Student: The target is a bacterial ferredoxin, with this sequence: MAHIVCEPCFDCKYTDCVVVCPVDCFYEGAQMLFIHPDECIDCEACVPECPVEAIFHEDNVPDEWKEFTPLNAEESPKCPVITEKKTALEGESCSGKS

The starting minibinder is: QKLSKAQRRIVKRRMRIVRDAILARYAALGGLSYLEILRLARPELVDASYDVINAVLAADGEPPKKNPLHQ

A model of the two together, with the target as the first chain:
Amino acid sequence: MAHIVCEPCFDCKYTDCVVVCPVDCFYEGAQMLFIHPDECIDCEACVPECPVEAIFHEDNVPDEWKEFTPLNAEESPKCPVITEKKTALEGESCSGKS
Amino acid sequence: QKLSKAQRRIVKRRMRIVRDAILARYAALGGLSYLEILRLARPELVDASYDVINAVLAADGEPPKKNPLHQ
Repeated sequence: MAHIVCEPCFDCKYTDCVVVCPVDCFYEGAQMLFIHPDECIDCEACVPECPVEAIFHEDNVPDEWKEFTPLNAEESPKCPVITEKKTALEGESCSGKS
Repeated sequence: QKLSKAQRRIVKRRMRIVRDAILARYAALGGLSYLEILRLARPELVDASYDVINAVLAADGEPPKKNPLHQ
């Protein structure tokens, strides 16, 4: 079991969450972050750090976002690890922009 | 430094126990959503995660990870 980065992260890429991860299991995709499910320890420290509330425990992922569970597993090994906060992407589709 | 498979299994089990105890204390205040509970608990969750990991690393003779809240 693990925590999963879901659709609200897409095109926003707010990276506030990565700083507190004690196992450095966040990986940086082009348009969103991914959690490596085999590395995550389910501490939940990252969940309140996300401005768009994109991070859910695997058992609590909303039905409309269930495809993000396999997506995090498939994409995280292909992406570089991210351990430091970066300027957010905040693209046109980012729901965190007003 | 990635945890070994054996280390991760131990950390995950211990973290669940500590996390659930921390969250239960905040939940007992009443009237809080889960996200509000996590926001209040955040400093303790971070500290606990590093404490659990560092205890496991120390048992294997490995150096500790630095807690970002204490830098």

Tutor: All structures and binding outcomes here are predictions from a modelled interface, not measurements.

Student: The first variant changes binder Leu23 to His in helix 1, where leucine grazes the target's Glu44. Is it an improvement?

Tutor: No, it's predicted to be on par. Histidine hydrogen-bonds to Glu44, but binder Ser49 leaves target Pro22, perhaps offsetting that. The starting design remains the template, our best so far.

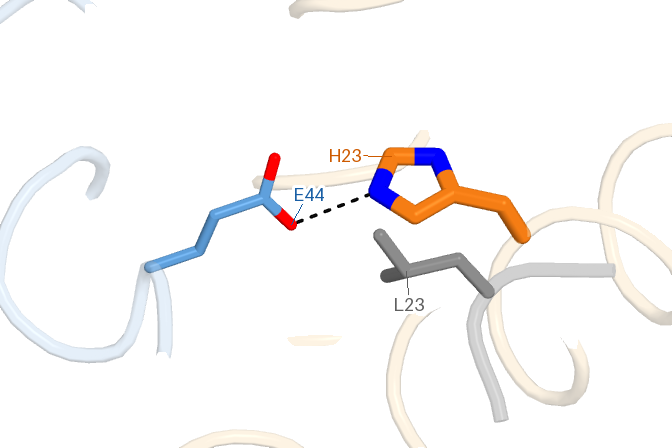
Leu23 to His beside target Glu44, with the old side chain gray, the new orange and target residues blue. The close-ups each come from a single predicted structure, whose polar contacts are dashed; only those that persist from model to model count as bonds in the text.

Student: Next come Lys2 to Tyr and Met15 to Lys. Lys2, in a loop, bonds to target Tyr27 and Glu39; Met15, in helix 1, rests against target Cys43. Gain, loss or wash?

Tutor: A large predicted loss, with no reliable placement of the binder. Removing a salt bridge or putting charge in a nonpolar contact could each be responsible.

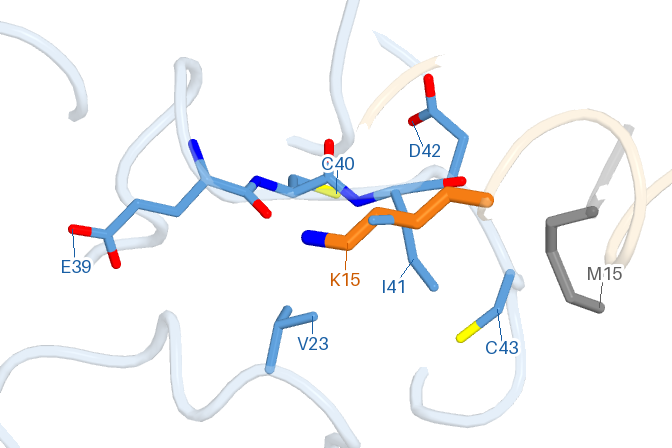
Met15 to Lys, overlaid on the earlier pose, near target Ile41, Asp42 and Cys43.

Student: In helix 1, Arg19 hydrogen-bonds to the target's Asp42 backbone and salt-bridges Glu44. How does Arg19 to Gln alter recognition?

Tutor: Predicted recognition worsens greatly, and the docking becomes uncertain. Glutamine presumably cannot reproduce those contacts.

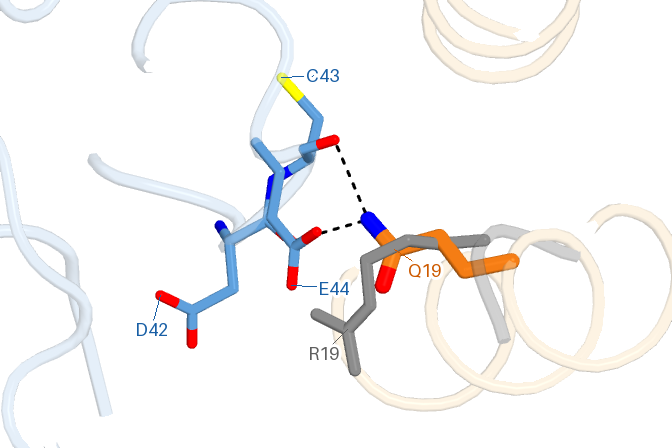
Arg19 to Gln near target Asp42, Cys43 and Glu44.

Student: Could Lys2 to Ser with Leu45 to Ala boost binding? Lys2 holds target Tyr27 and Glu39; Leu45, in helix 2, touches target Ala45.

Tutor: No, predicted binding falls sharply, with no trustworthy pose. Both shorter side chains may fall short of their partners.

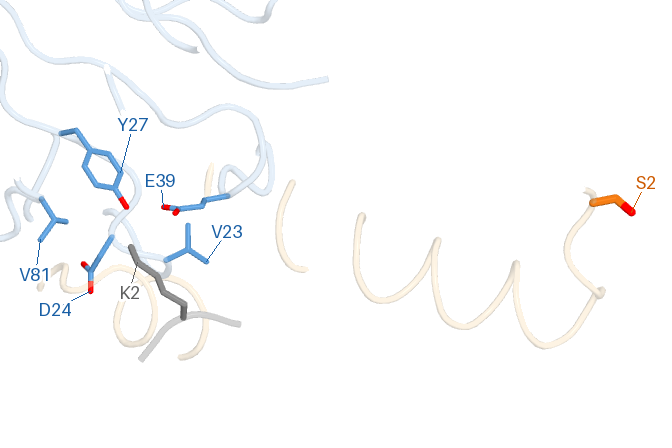
Lys2 to Ser, overlaid on the earlier pose, near target Tyr27 and Glu39.

Student: Val11 in helix 1 contacts target Ile41, and Arg39 in helix 2 pairs with target Glu53. What's the effect of Val11 to Tyr with Arg39 to Glu?

Tutor: Negative, and strongly so in the model. Tyrosine still meets Ile41, but binder Ile53 loses it, and the Glu53 salt bridge disappears. Crowding or charge repulsion could explain this.

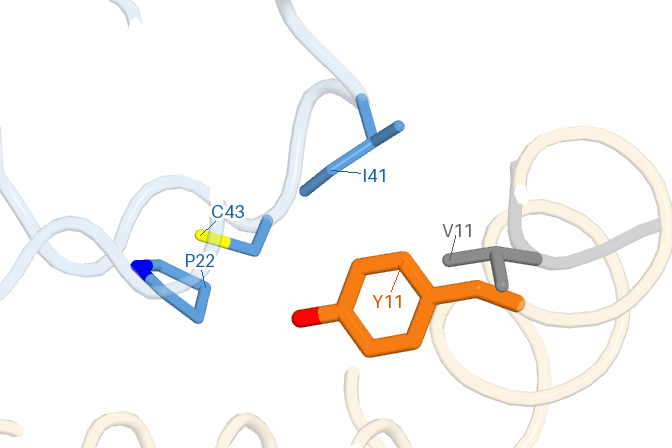
Val11 to Tyr near target Pro22, Ile41 and Cys43.

Student: Leu69, in the binder's tail, has no lasting target contact. Does Leu69 to Gln improve on the template?

Tutor: Yes, it's a predicted improvement and becomes the template. Glutamine makes no lasting contact either. Binder Arg42 gains target Ala45, while other contacts fade, including the Glu53 salt bridge. These shifts don't explain the gain.

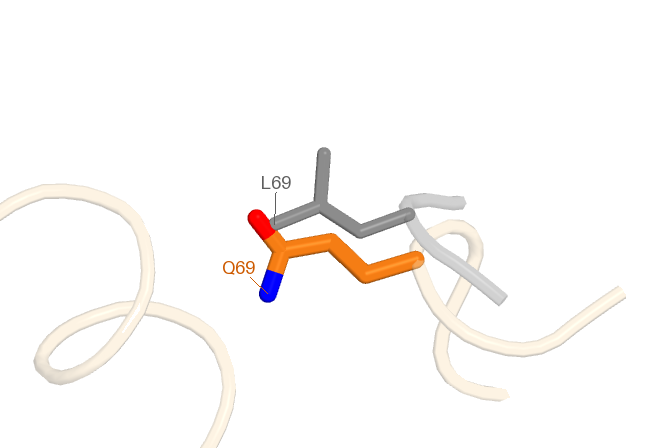
Leu69 to Gln, with no target residue close enough to draw.

Student: Lys12, in helix 1, bonds to the target's Met1 and Cys40 backbones, touches Ile41 and salt-bridges Asp42. Is Lys12 to Asn a gain, loss or wash?

Tutor: A predicted loss. Asparagine keeps only Ile41, probably lacking the reach and charge for the rest.

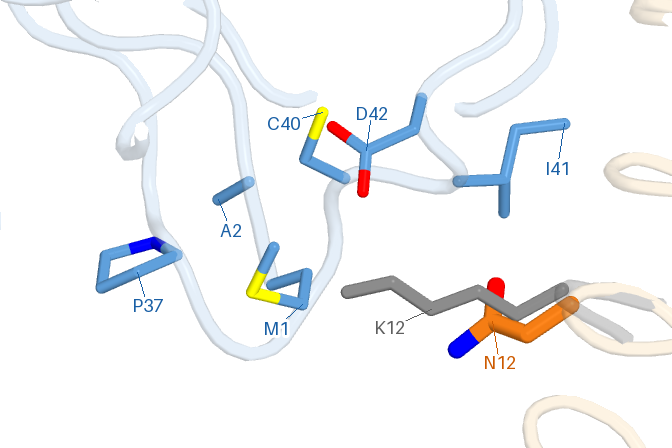
Lys12 to Asn near target Met1, Cys40, Ile41 and Asp42.

Student: How do Arg19 to Leu and Tyr34 to His alter recognition? Arg19 grips target Asp42 and Glu44; Tyr34, in helix 2, hydrogen-bonds to Glu44.

Tutor: Modelled recognition is far worse. His34 keeps the hydrogen bond, while Leu19 merely leans against target Cys43 and Glu44. Losing polar bonds at 19 is a plausible cause, though not isolated.

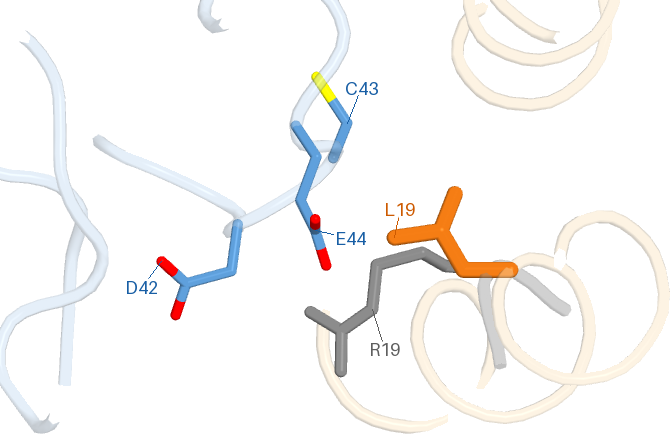
Arg19 to Leu beside target Asp42, Cys43 and Glu44.

Student: Could Lys2 to Arg with Arg19 to His boost binding? Lys2 now bonds to the target's Asp24 backbone, Tyr27 and Glu39; Arg19 holds Asp42 and Glu44.

Tutor: Yes, predicted binding rises, and both enter the template. Arg2 keeps those partners and adds the target's Val23 backbone, plausibly through its broader hydrogen-bonding group. His19 hydrogen-bonds to Glu44, so a salt bridge there seems dispensable. Neither replacement can take sole credit.

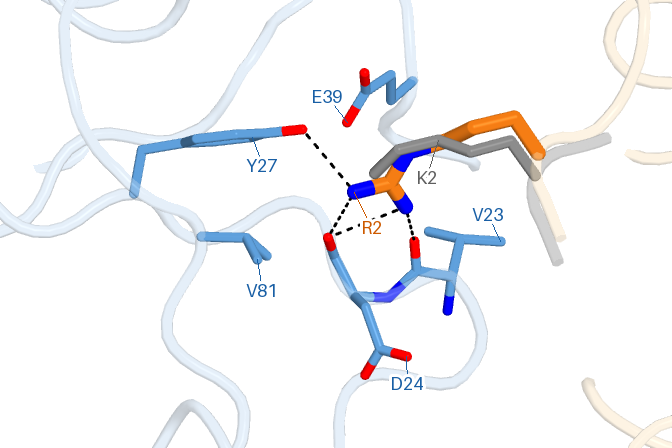
Lys2 to Arg near target Val23, Asp24, Tyr27 and Glu39.

Student: What's the effect of Leu23 to Asn, where leucine skims target Glu44?

Tutor: Negative, by prediction. Asparagine also only skims it, so contacts offer no explanation. Its weaker preference for helices might matter.

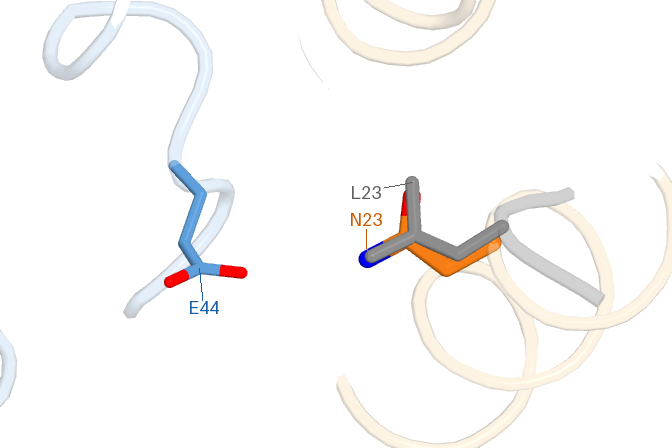
Leu23 to Asn near target Glu44.

Student: Are Leu3 to Asp and Tyr34 to Phe an improvement? Loop residue Leu3 brushes target Val23 and Ile41; Tyr34 hydrogen-bonds to target Glu44.

Tutor: No, they're a big predicted step backward, leaving the pose unresolved. Phenylalanine lacks the bonding hydroxyl, and aspartate brings negative charge toward an acidic target; either could hurt.

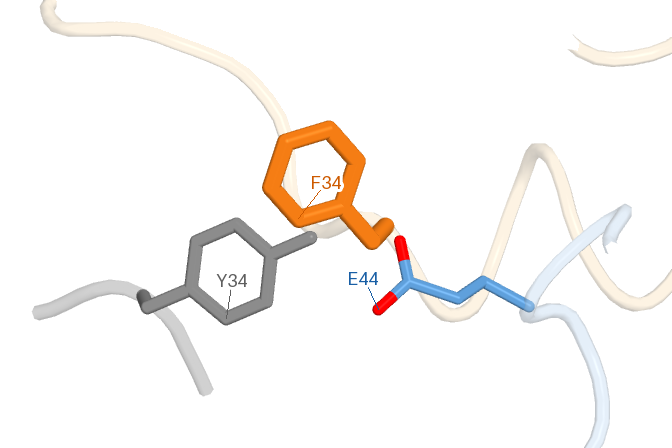
Tyr34 to Phe, overlaid on the earlier pose, beside target Glu44.

Student: Leu45 now lightly touches target Cys43, Glu44 and Ala45. Leu45 to Lys: gain, loss or wash?

Tutor: A large computed loss. Lysine salt-bridges target Asp42 and Glu44, but the binder shifts and its Arg8 loses target Asp38. The new bridges apparently come at the expense of the overall fit.

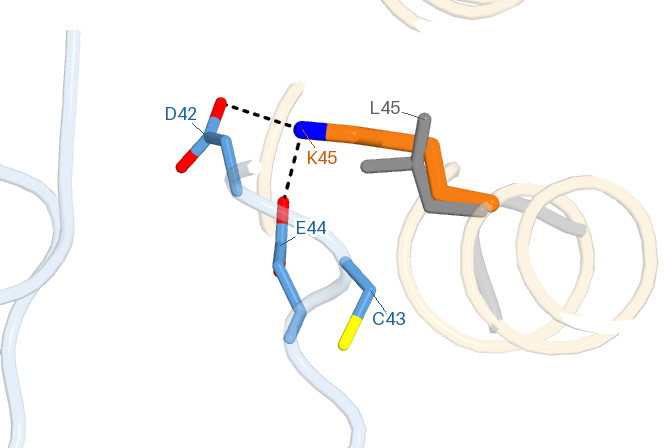
Leu45 to Lys near target Asp42, Cys43 and Glu44, with the old binder overlaid on the new pose.

Student: Ser49, in helix 2, sits against target Pro22. How does Ser49 to Tyr alter recognition?

Tutor: Predicted recognition worsens badly, and no dependable pose emerges. The ring is probably too bulky for that space.

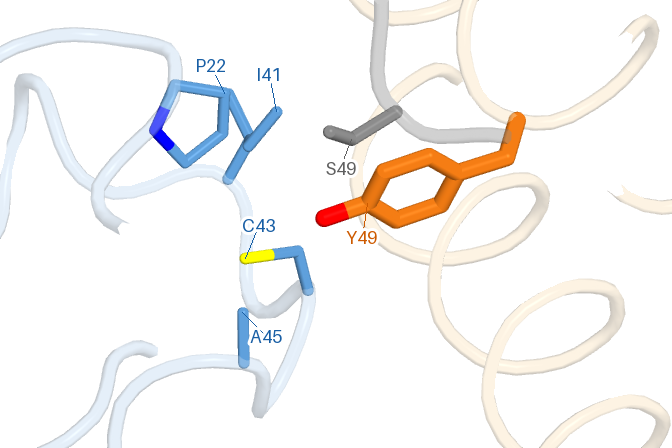
Ser49 to Tyr near target Pro22, Ile41, Cys43 and Ala45.

Student: Could Arg39 to Gly with Leu45 to Ile boost binding? Arg39 now contacts target Pro48; Leu45 grazes target Cys43 through Ala45.

Tutor: No, expected binding drops steeply. Gly39 hardly reaches Pro48, and Ile45 meets Cys43 while binder Met15 loses it. Glycine may loosen the helix, or isoleucine's branching may disturb the packing.

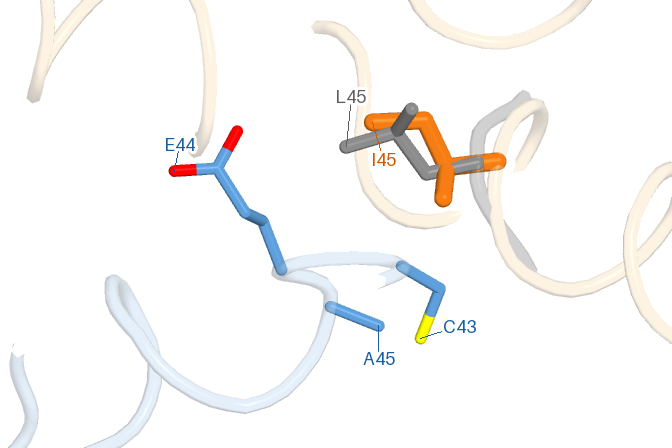
Leu45 to Ile near target Cys43, Glu44 and Ala45.

Student: Arg42, in helix 2, lies against target Ala45 and Pro48 and salt-bridges Glu49. What's the effect of Arg42 to Ala?

Tutor: Neutral in the prediction, so the template stays. Alanine only brushes those residues, suggesting that arginine's contacts bring little net benefit.

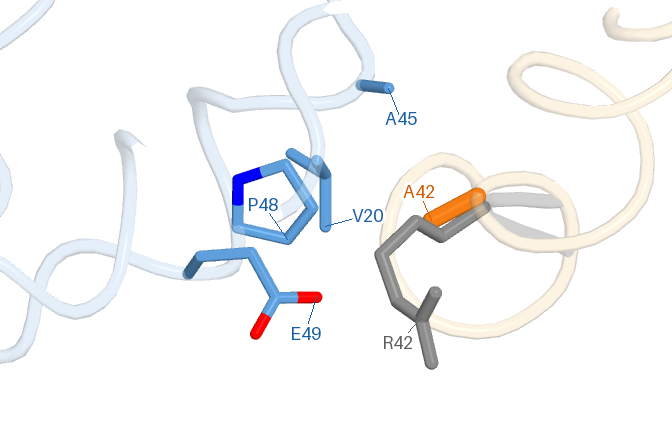
Arg42 to Ala near target Ala45, Pro48 and Glu49.

Student: Is Arg42 to Lys, facing those same target residues, an improvement?

Tutor: Yes, a predicted improvement, and it's carried forward. Lysine keeps the same contacts, including the salt bridge, so they don't reveal why. Perhaps its slimmer tip fits more easily.

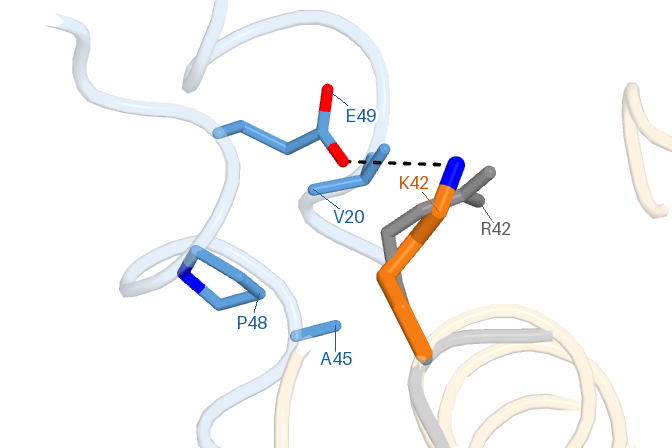
Arg42 to Lys near target Ala45, Pro48 and Glu49.

Student: Met15 rests against target Cys43. Is Met15 to Ile a gain, loss or wash?

Tutor: A heavy predicted loss. Isoleucine contacts target Ile41 instead, and binder His19 loses target Glu44. Methionine's flexible, unbranched chain probably seats this helix better.

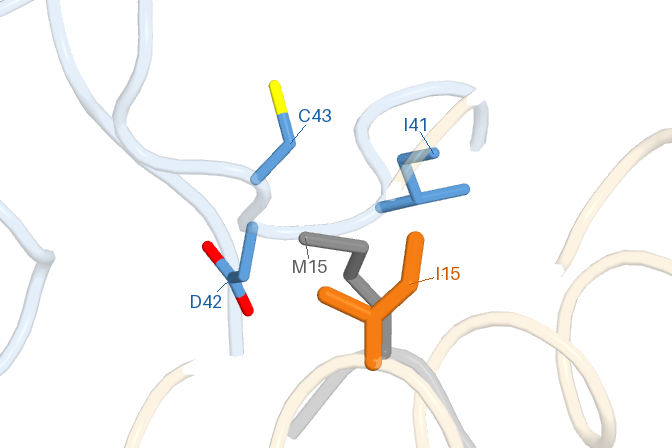
Met15 to Ile near target Ile41, Asp42 and Cys43.

Student: How do Arg2 to Trp and Leu45 to His alter recognition? Arg2 bonds to target Val23, Asp24, Tyr27 and Glu39; Leu45 skims target Cys43 through Ala45.

Tutor: Predicted recognition is much worse. Tryptophan only touches Val23, and histidine has no lasting contact. Losing arginine's polar network probably hurts, though both replacements may contribute.

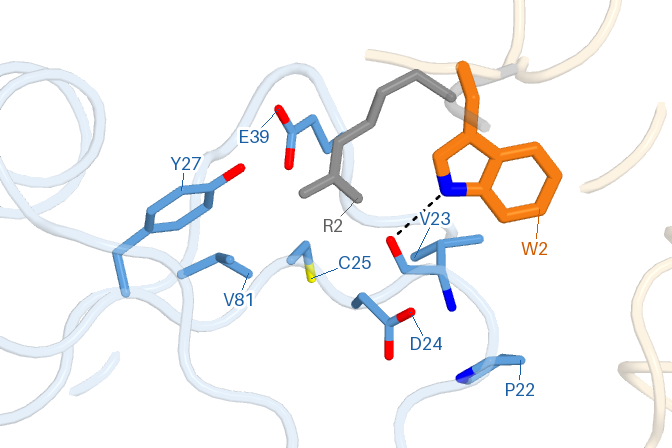
Arg2 to Trp near target Val23, Asp24, Tyr27 and Glu39.

Student: Which design is best overall?

Tutor: The one combining Lys2 to Arg, Arg19 to His, Arg42 to Lys and Leu69 to Gln. It is predicted to bind far better than the start, with a confidently modelled interface: QRLSKAQRRIVKRRMRIVHDAILARYAALGGLSYLEILRLAKPELVDASYDVINAVLAADGEPPKKNPQHQ

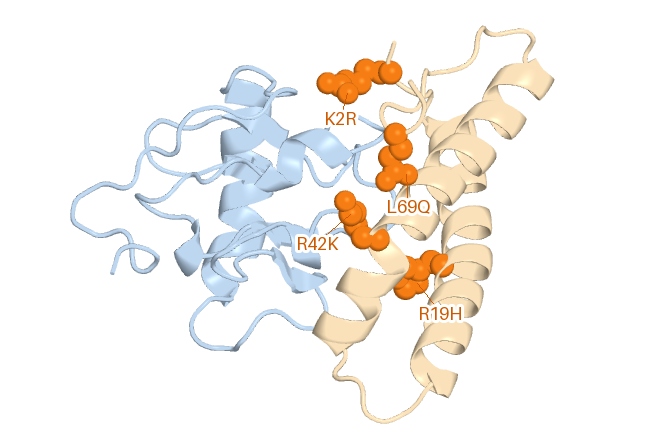
The final complex, with the target pale blue, the binder pale orange and the changed side chains as orange spheres.

Student: So what does this target want from a binder?

Tutor: The predictions favor long, positive side chains at specific acidic sites: binder Arg2 and Arg8 near target Glu39, Lys12 at Asp42, and Lys42 at Glu49. Binder His19 and Tyr34 supply hydrogen bonds to target Glu44.

Between these, they favor close nonpolar fit: binder Val11 and Ile53 against target Ile41, Met15 against Cys43, Leu38 against Val47 and Pro48, and a small Ser49 against Pro22. Arg8, Leu38 and Ile53 are never varied, so their roles rest on modelled contacts alone. Glutamine is favored at binder position 69, for unclear reasons.

They disfavor shortening binder Lys12, branching at 15, glutamine at 19, asparagine at 23 and bulk at 49. Every variant replacing binder Leu45 fares far worse, though only lysine is tried alone, and it shows that extra salt bridges need not help when the pose shifts.